# Fitting a nanobody to the helices and strands of a PqqD family protein

This site posed a problem in mixed chemistry. The target, a PqqD family protein from a Paludibacteraceae bacterium, presented helices bearing both oily and acidic side chains, next to strands with backbone groups available for hydrogen bonding. A binder had to cover the nonpolar surface while leaving buried polar groups with partners.

Target sequence: MKIRIKSDIALSKTGFVFNPQTGESFSLNPMGSEIFCLLRDGFSTEEVVKIITDRFDVSAHSFSTDLDDFVAMLRRYELTDEA

Starting nanobody sequence: QVQLVESGGGVVQTGDSLMLSCTVSGHTSSIDAVGWFRQTPRKQREFVAAIRWSGGSTIYGNSVKGRFTVSRDNAKNMVYLRMNSLKPEDTAVYFCAVAVEYYFGLITISPFSYWGQGTQVTVSS

Backbone model:
Amino acid sequence: MKIRIKSDIALSKTGFVFNPQTGESFSLNPMGSEIFCLLRDGFSTEEVVKIITDRFDVSAHSFSTDLDDFVAMLRRYELTDEA
Amino acid sequence: QVQLVESGGGVVQTGDSLMLSCTVSGHTSSIDAVGWFRQTPRKQREFVAAIRWSGGSTIYGNSVKGRFTVSRDNAKNMVYLRMNSLKPEDTAVYFCAVAVEYYFGLITISPFSYWGQGTQVTVSS
Repeated sequence: MKIRIKSDIALSKTGFVFNPQTGESFSLNPMGSEIFCLLRDGFSTEEVVKIITDRFDVSAHSFSTDLDDFVAMLRRYELTDEA
Repeated sequence: QVQLVESGGGVVQTGDSLMLSCTVSGHTSSIDAVGWFRQTPRKQREFVAAIRWSGGSTIYGNSVKGRFTVSRDNAKNMVYLRMNSLKPEDTAVYFCAVAVEYYFGLITISPFSYWGQGTQVTVSS
């Protein structure tokens, strides 16, 4: 599944994300920041699972669940074009 | 759980400096960062600055970079925003907020979810 990140969302080098339209903000750890960038670059969630599990010792099933929850959080904070 | 109290707001002139304080109390063990935000009527809340609770790294919004400094005093659980070279467009209610960690496996996300009451800063031309 591809996730459309709004084009005006800012991500800092230190992992801070700012939505100028809603005023919502949060921070991400290095893995969260990398996943956010992959989604913004147009990788599907399936591609992100493959990329991350190739680099880290985590199961594809477990990480896929975590990624789905992370994406749900991004939607809650209106960082996707579905709102 | 986490309580935030801002202080230090007031009315100042263009070019003045002002320092805001944020006292952080309550359950602080999962705090990732403290941030400063500001809001004017009819606009969404704007990010101003933030500082990591551990390690002390900082980030600034573009409109305040070079003029504002965020810092903290861990012994007192206080975070400060020093505002120099104030302009009328800095007029707003200033809020401090705490970002608290949530974990999804290896992914950590910390929304700014606890907010102070706000303190008014007014910069006269």

Numbering runs sequentially along each chain, without an antibody scheme. All structures and binding outcomes here came from computation, not from experiment. A script chose the substitutions, and each trial was compared with the parent, the best design up to that point.

## The strand edge and CDR2

Trial 1 put leucine in place of Thr108 and tyrosine in place of Phe112, both in CDR3, and the pair was predicted to boost binding. Leu108 gave up threonine's side-chain hydrogen bond to target Asn29 but kept the backbone bonds and packing. Tyr112, like phenylalanine, lay against target Phe16, Ser25 and Phe26 and bonded backbone to backbone with Ser25. Nearby, the framework's Phe37 and Phe47 took over contact with target Phe16 from Ala33 and Ala50. Neither substitution could be credited alone, and both entered the parent.

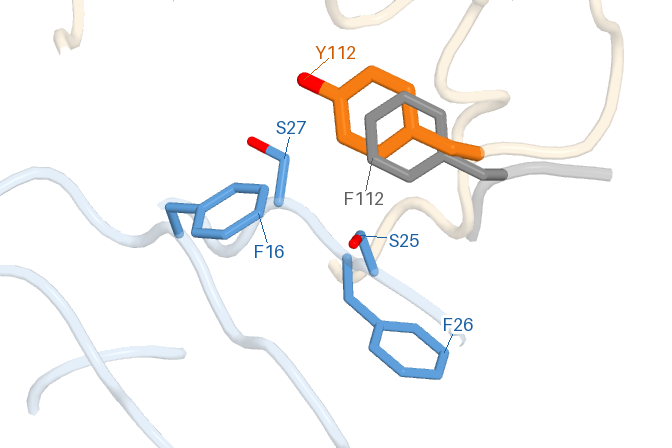
Tyrosine in place of Phe112 near target Phe16, Ser25, Phe26 and Ser27, with the old side chain gray, the new one orange and the target's residues blue. Each close-up shows one of several predicted models, with close polar atoms joined by dashes; only those that persist from model to model count as bonds in the text.

With tyrosine in place of both Thr58 in CDR2 and Ser110 in CDR3, trial 2 ranked far lower. No reliable binding pose emerged. Thr58 had made no lasting contact, whereas Ser110 had paired its backbone with that of target Ser27. A bulky ring may have crowded that pairing, though the two effects were not separated.

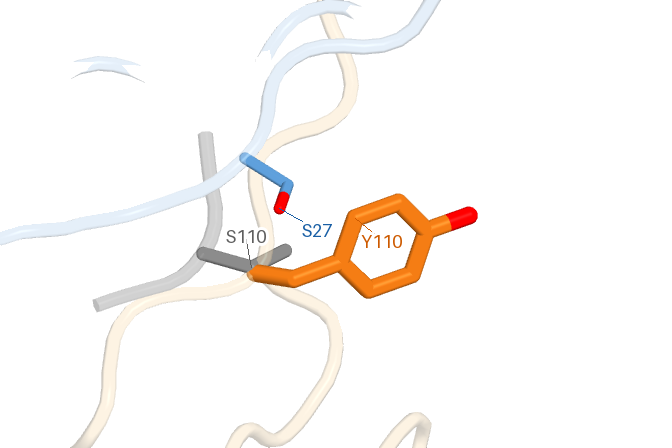
Tyrosine in place of Ser110, with target Ser27.

Trial 3, leucine in place of Tyr112, was strongly disfavored by the calculation. The complex could not be modelled with confidence. Leucine is nonpolar but branched, and may have been a poor substitute for a flat ring against target Phe16 and Phe26.

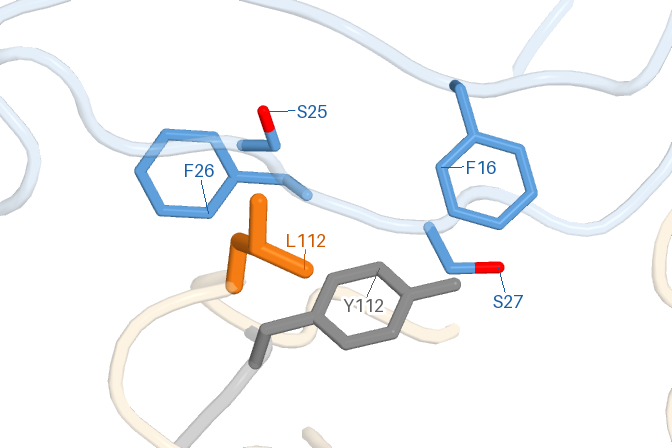
Leucine in place of Tyr112, with target Phe16, Ser25, Phe26 and Ser27.

Tyrosine in place of CDR2's Arg52, in trial 4, was predicted to improve binding. Arginine had hydrogen-bonded to target Ser27 and to the backbone of Thr14 and Leu28; tyrosine retained only the Ser27 bond. The contacts therefore did not explain the gain, although a neutral, less flexible side chain may be cheaper to bury. Tyr52 was carried forward.

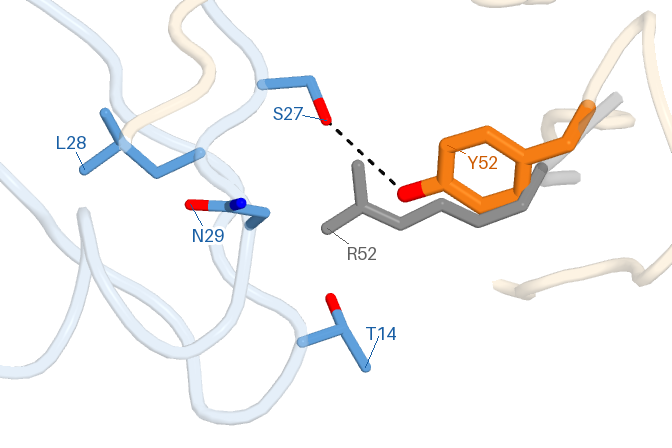
Tyrosine in place of Arg52, with target Thr14, Ser27, Leu28 and Asn29.

## CDR3 against the helices

Trial 5 tested glycine in place of Ile107, which ranked far below the parent. Isoleucine had nestled among target Met31, Ile35, Phe63, Asp66 and Phe70, and without it the binder's placement became uncertain. Glycine presumably left this largely hydrophobic pocket empty and loosened the loop.

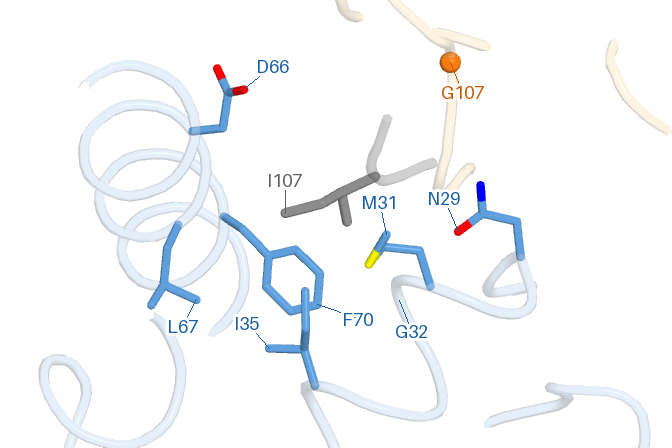
Glycine in place of Ile107, with the variant laid onto the earlier design's pose near target Met31, Ile35, Asp66 and Phe70.

In trial 6, leucine in place of Phe104 was predicted to diminish binding sharply. The ring had spanned target Asp66, Asp69, Phe70 and Met73 along a helix. Leucine reached only Asp69 and Phe70, and the binder's Pro111 also lost Met73. Hydrophobicity without the ring's breadth seemed insufficient.

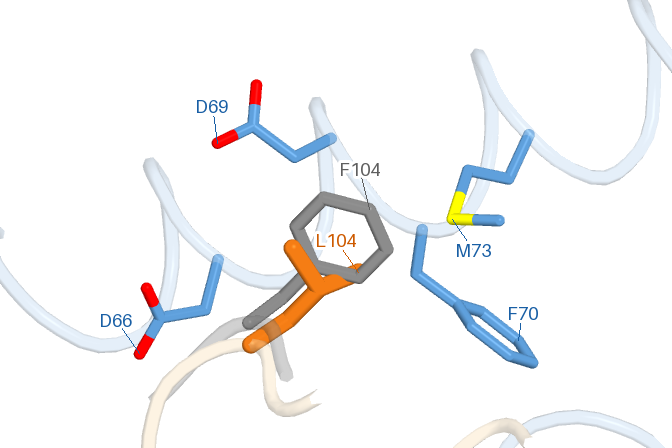
Leucine in place of Phe104, with target Asp66, Asp69, Phe70 and Met73.

The calculation also weighed glycine in place of Leu106, in trial 7, and heavily disfavored it. The backbone bond to target Asn29 survived, but the packing against Met31 disappeared. New contacts from the binder's Asp32 to target Ser27, and from its Ile59 to target Phe16, apparently did not compensate for that nonpolar cover.

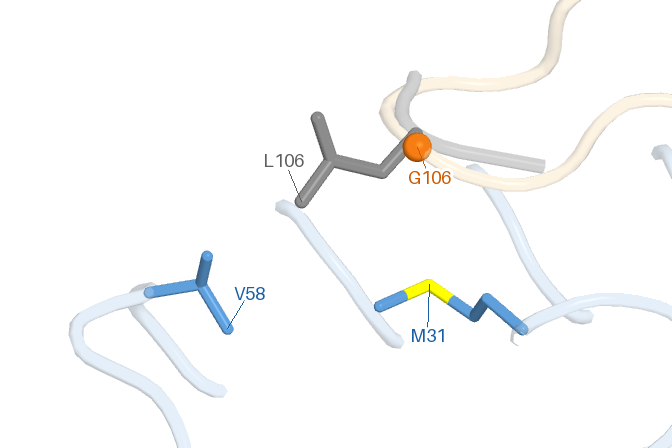
Glycine in place of Leu106, with target Met31 and Val58.

## CDR3 and CDR1 beside the strands

Trial 8 restored phenylalanine in place of Tyr112 and ranked much lower. Packing on target Phe16, Ser25 and Phe26 was unchanged, as was the backbone bond to Ser25. This single reversal indicated that the hydroxyl mattered in this parent, but the contacts did not show why.

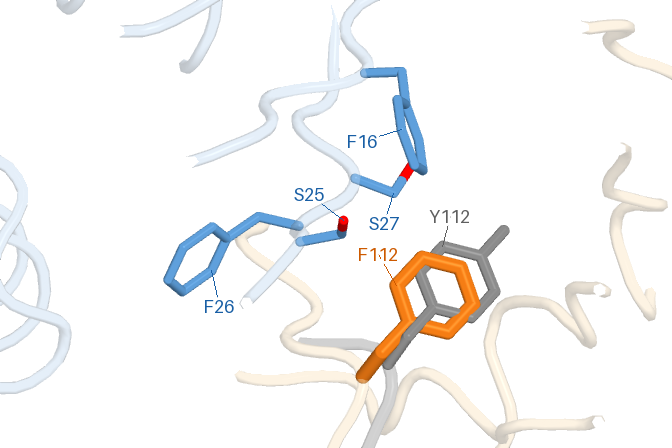
Phenylalanine in place of Tyr112, with target Phe16, Ser25, Phe26 and Ser27.

Glycine in place of Pro111, in trial 9, was predicted to impair binding severely. Proline had touched target Phe26, Met73 and Tyr77, bridging strand and helix; the variant had no dependable pose. Glycine removed both a packing surface and a backbone restraint, and either loss could have mattered.

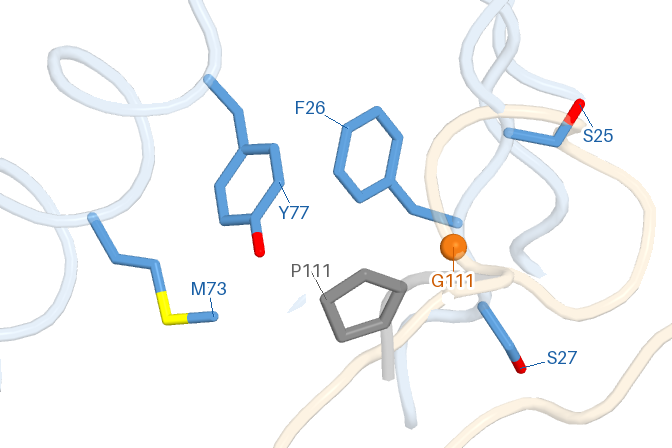
Glycine in place of Pro111, with the variant laid onto the earlier design's pose near target Phe26, Met73 and Tyr77.

For trial 10, methionine in place of Tyr112, the ranking fell steeply. Methionine preserved the backbone bond to target Ser25 and the packing on Phe16 and Ser25, but missed Phe26. The binder's Pro111 again lost target Met73. A flexible chain perhaps filled the space less well, although trial 8 had shown that a ring alone was not enough.

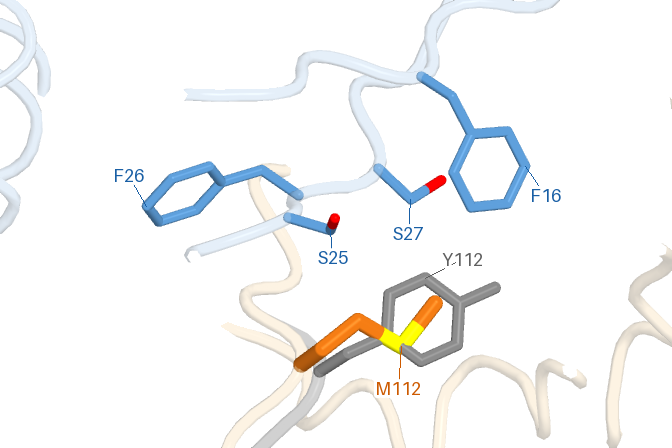
Methionine in place of Tyr112, with target Phe16, Ser25, Phe26 and Ser27.

Trial 11 introduced leucine in place of Ala33 in CDR1 and was favored by the calculation. Alanine had made no consistent contact in the parent, leucine merely grazed target Ser27, and the binder's Tyr52 lost its bond to that serine. These contacts left the gain unexplained; leucine might have improved packing among the binder's own loops. Leu33 joined the parent.

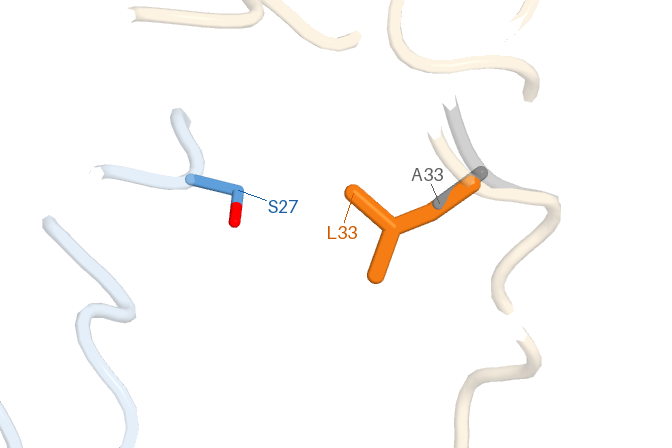
Leucine in place of Ala33, with target Ser27.

## Across the hydrophobic face

Methionine in place of Ile109, in trial 12, left predicted binding essentially unchanged. It kept isoleucine's contacts with target Phe26, Leu28, Phe70 and Met73 and added Leu74, while the binder's Ile107 lost target Phe63. The gain and loss may have offset each other, and the parent retained isoleucine.

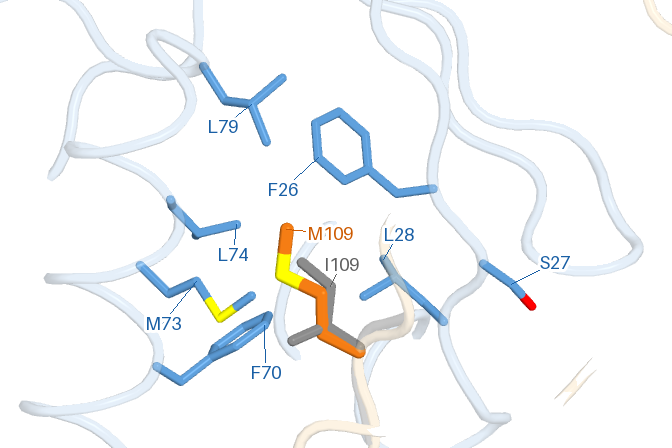
Methionine in place of Ile109, with target Phe26, Leu28, Phe70, Met73 and Leu74.

Trial 13 placed isoleucine in place of Phe104, and the calculation strongly disfavored it. Isoleucine touched target Asp66, Asp69 and Phe70 but, like leucine, missed Met73. The binder's Ile107, Ile109 and Pro111 also lost target Phe63, Phe70 and Phe26, respectively, suggesting that the ring helped seat the whole loop.

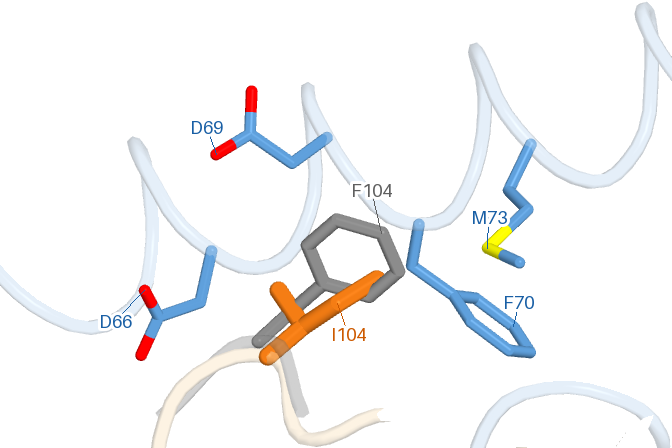
Isoleucine in place of Phe104, with target Asp66, Asp69, Phe70 and Met73.

Combining threonine in place of Ser110 with phenylalanine in place of Tyr112, trial 14 ranked far lower. The parent's residues had paired with the backbone of target Ser27 and Ser25, whereas the variant could not be docked convincingly. Because Phe112 had already been costly alone, threonine's share remained unknown.

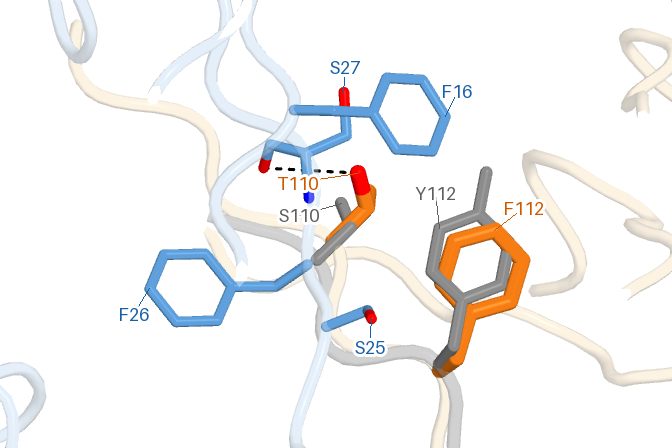
Threonine in place of Ser110 and phenylalanine in place of Tyr112, with target Phe16, Ser25, Phe26 and Ser27.

In trial 15, histidine in place of Phe104 and phenylalanine in place of Leu106 were together predicted to diminish binding greatly. Histidine's smaller, more polar ring retained target Asp66, Asp69 and Phe70 but not Met73. Phe106 kept the backbone bond to target Asn29 while trading Met31 for Val58. Either lost methionine contact could have contributed.

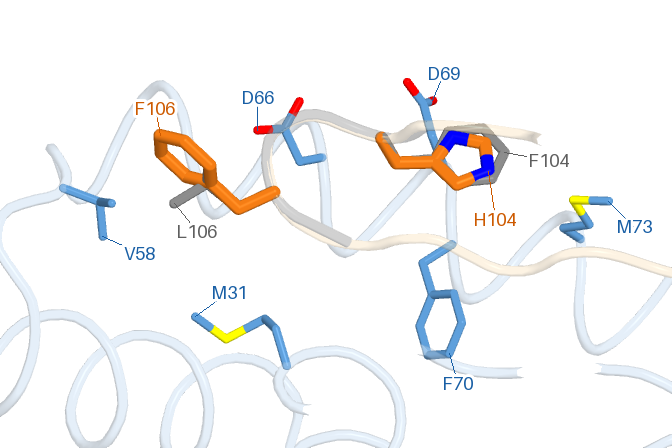
Histidine in place of Phe104 and phenylalanine in place of Leu106, with target Met31, Val58, Asp66, Asp69, Phe70 and Met73.

Trial 16 paired leucine in place of CDR2's Ile59 with glycine in place of Phe104 and ranked much lower. Packing on target Thr14 dwindled to a graze at position 59, and Gly104 only brushed target Asp66. The binder's Phe37, Leu106 and Pro111 lost contacts too, although its Leu33 now packed on target Ser27 and its Tyr112 bonded to that serine. Earlier trials made the missing ring the likelier cause, without clearing Leu59.

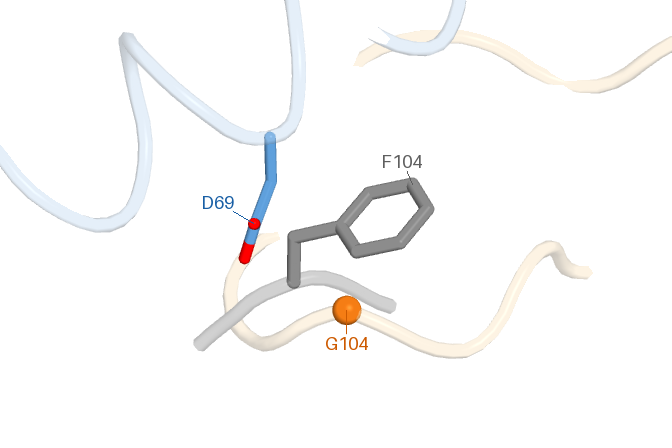
Glycine in place of Phe104 near target Asp69, with the old binder laid onto the new pose.

Tryptophan in place of Ile107, in trial 17, was predicted to impair binding badly. No trustworthy pose was found. The pocket lined by target Met31, Ile35, Phe63 and Phe70 was probably too tight for an indole ring. Together with the glycine result, this suggested a need for intermediate size.

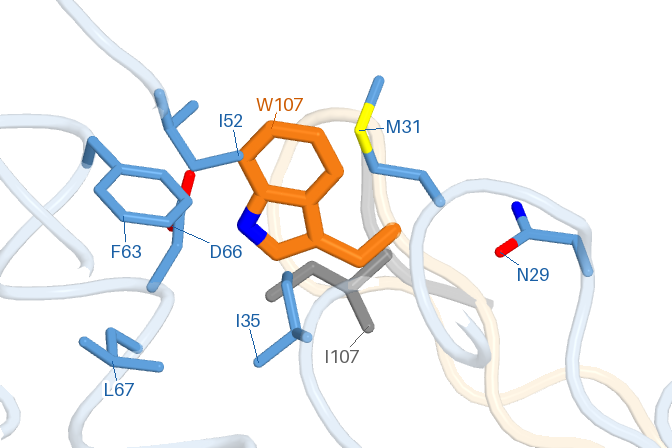
Tryptophan in place of Ile107, with target Met31, Ile35, Phe63, Asp66 and Leu67.

## The assembled interface

The best design came from trial 11 and carried Leu33, Tyr52, Leu108 and Tyr112. It ranked far higher than the starting nanobody, with a confidently predicted interface.

Final nanobody sequence: QVQLVESGGGVVQTGDSLMLSCTVSGHTSSIDLVGWFRQTPRKQREFVAAIYWSGGSTIYGNSVKGRFTVSRDNAKNMVYLRMNSLKPEDTAVYFCAVAVEYYFGLILISPYSYWGQGTQVTVSS

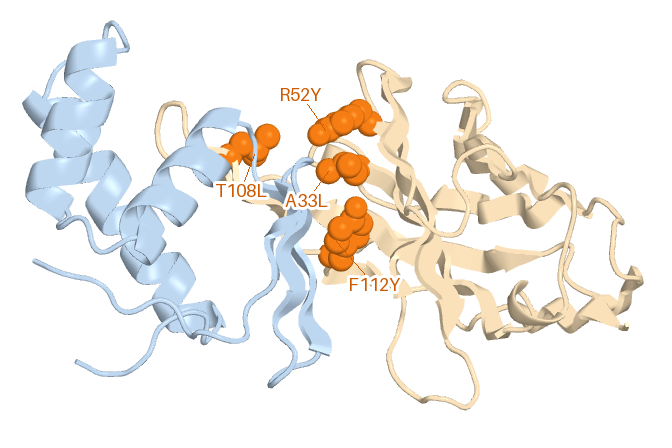
The whole final complex, with the target pale blue, the binder pale orange and side chains that differ from the start as orange spheres.

The predictions favored a CDR3 that joined backbone pairing to closely fitted nonpolar side chains. Binder positions 106, 108, 110 and 112 supplied backbone bonds to target Asn29, Ser27 and Ser25, while the framework's Phe37 and Phe47 covered target Phe16. Against the helices, the preferred residues were phenylalanine at 104 reaching target Met73, leucine at 106 covering Met31, medium-sized isoleucine at 107 and proline at 111. Position 109 accepted isoleucine or methionine, whereas 112 called for tyrosine over every alternative tried. Tyr52 and Leu33 were favored despite making no steady target contact in the final model, and Leu108 was never tested alone.

The calculations argued against glycine at the CDR3 packing positions, smaller side chains at 104, tryptophan at 107 and loss of the tyrosine at 112. Enlarging Ser110 also looked risky, though it was tried only alongside other substitutions.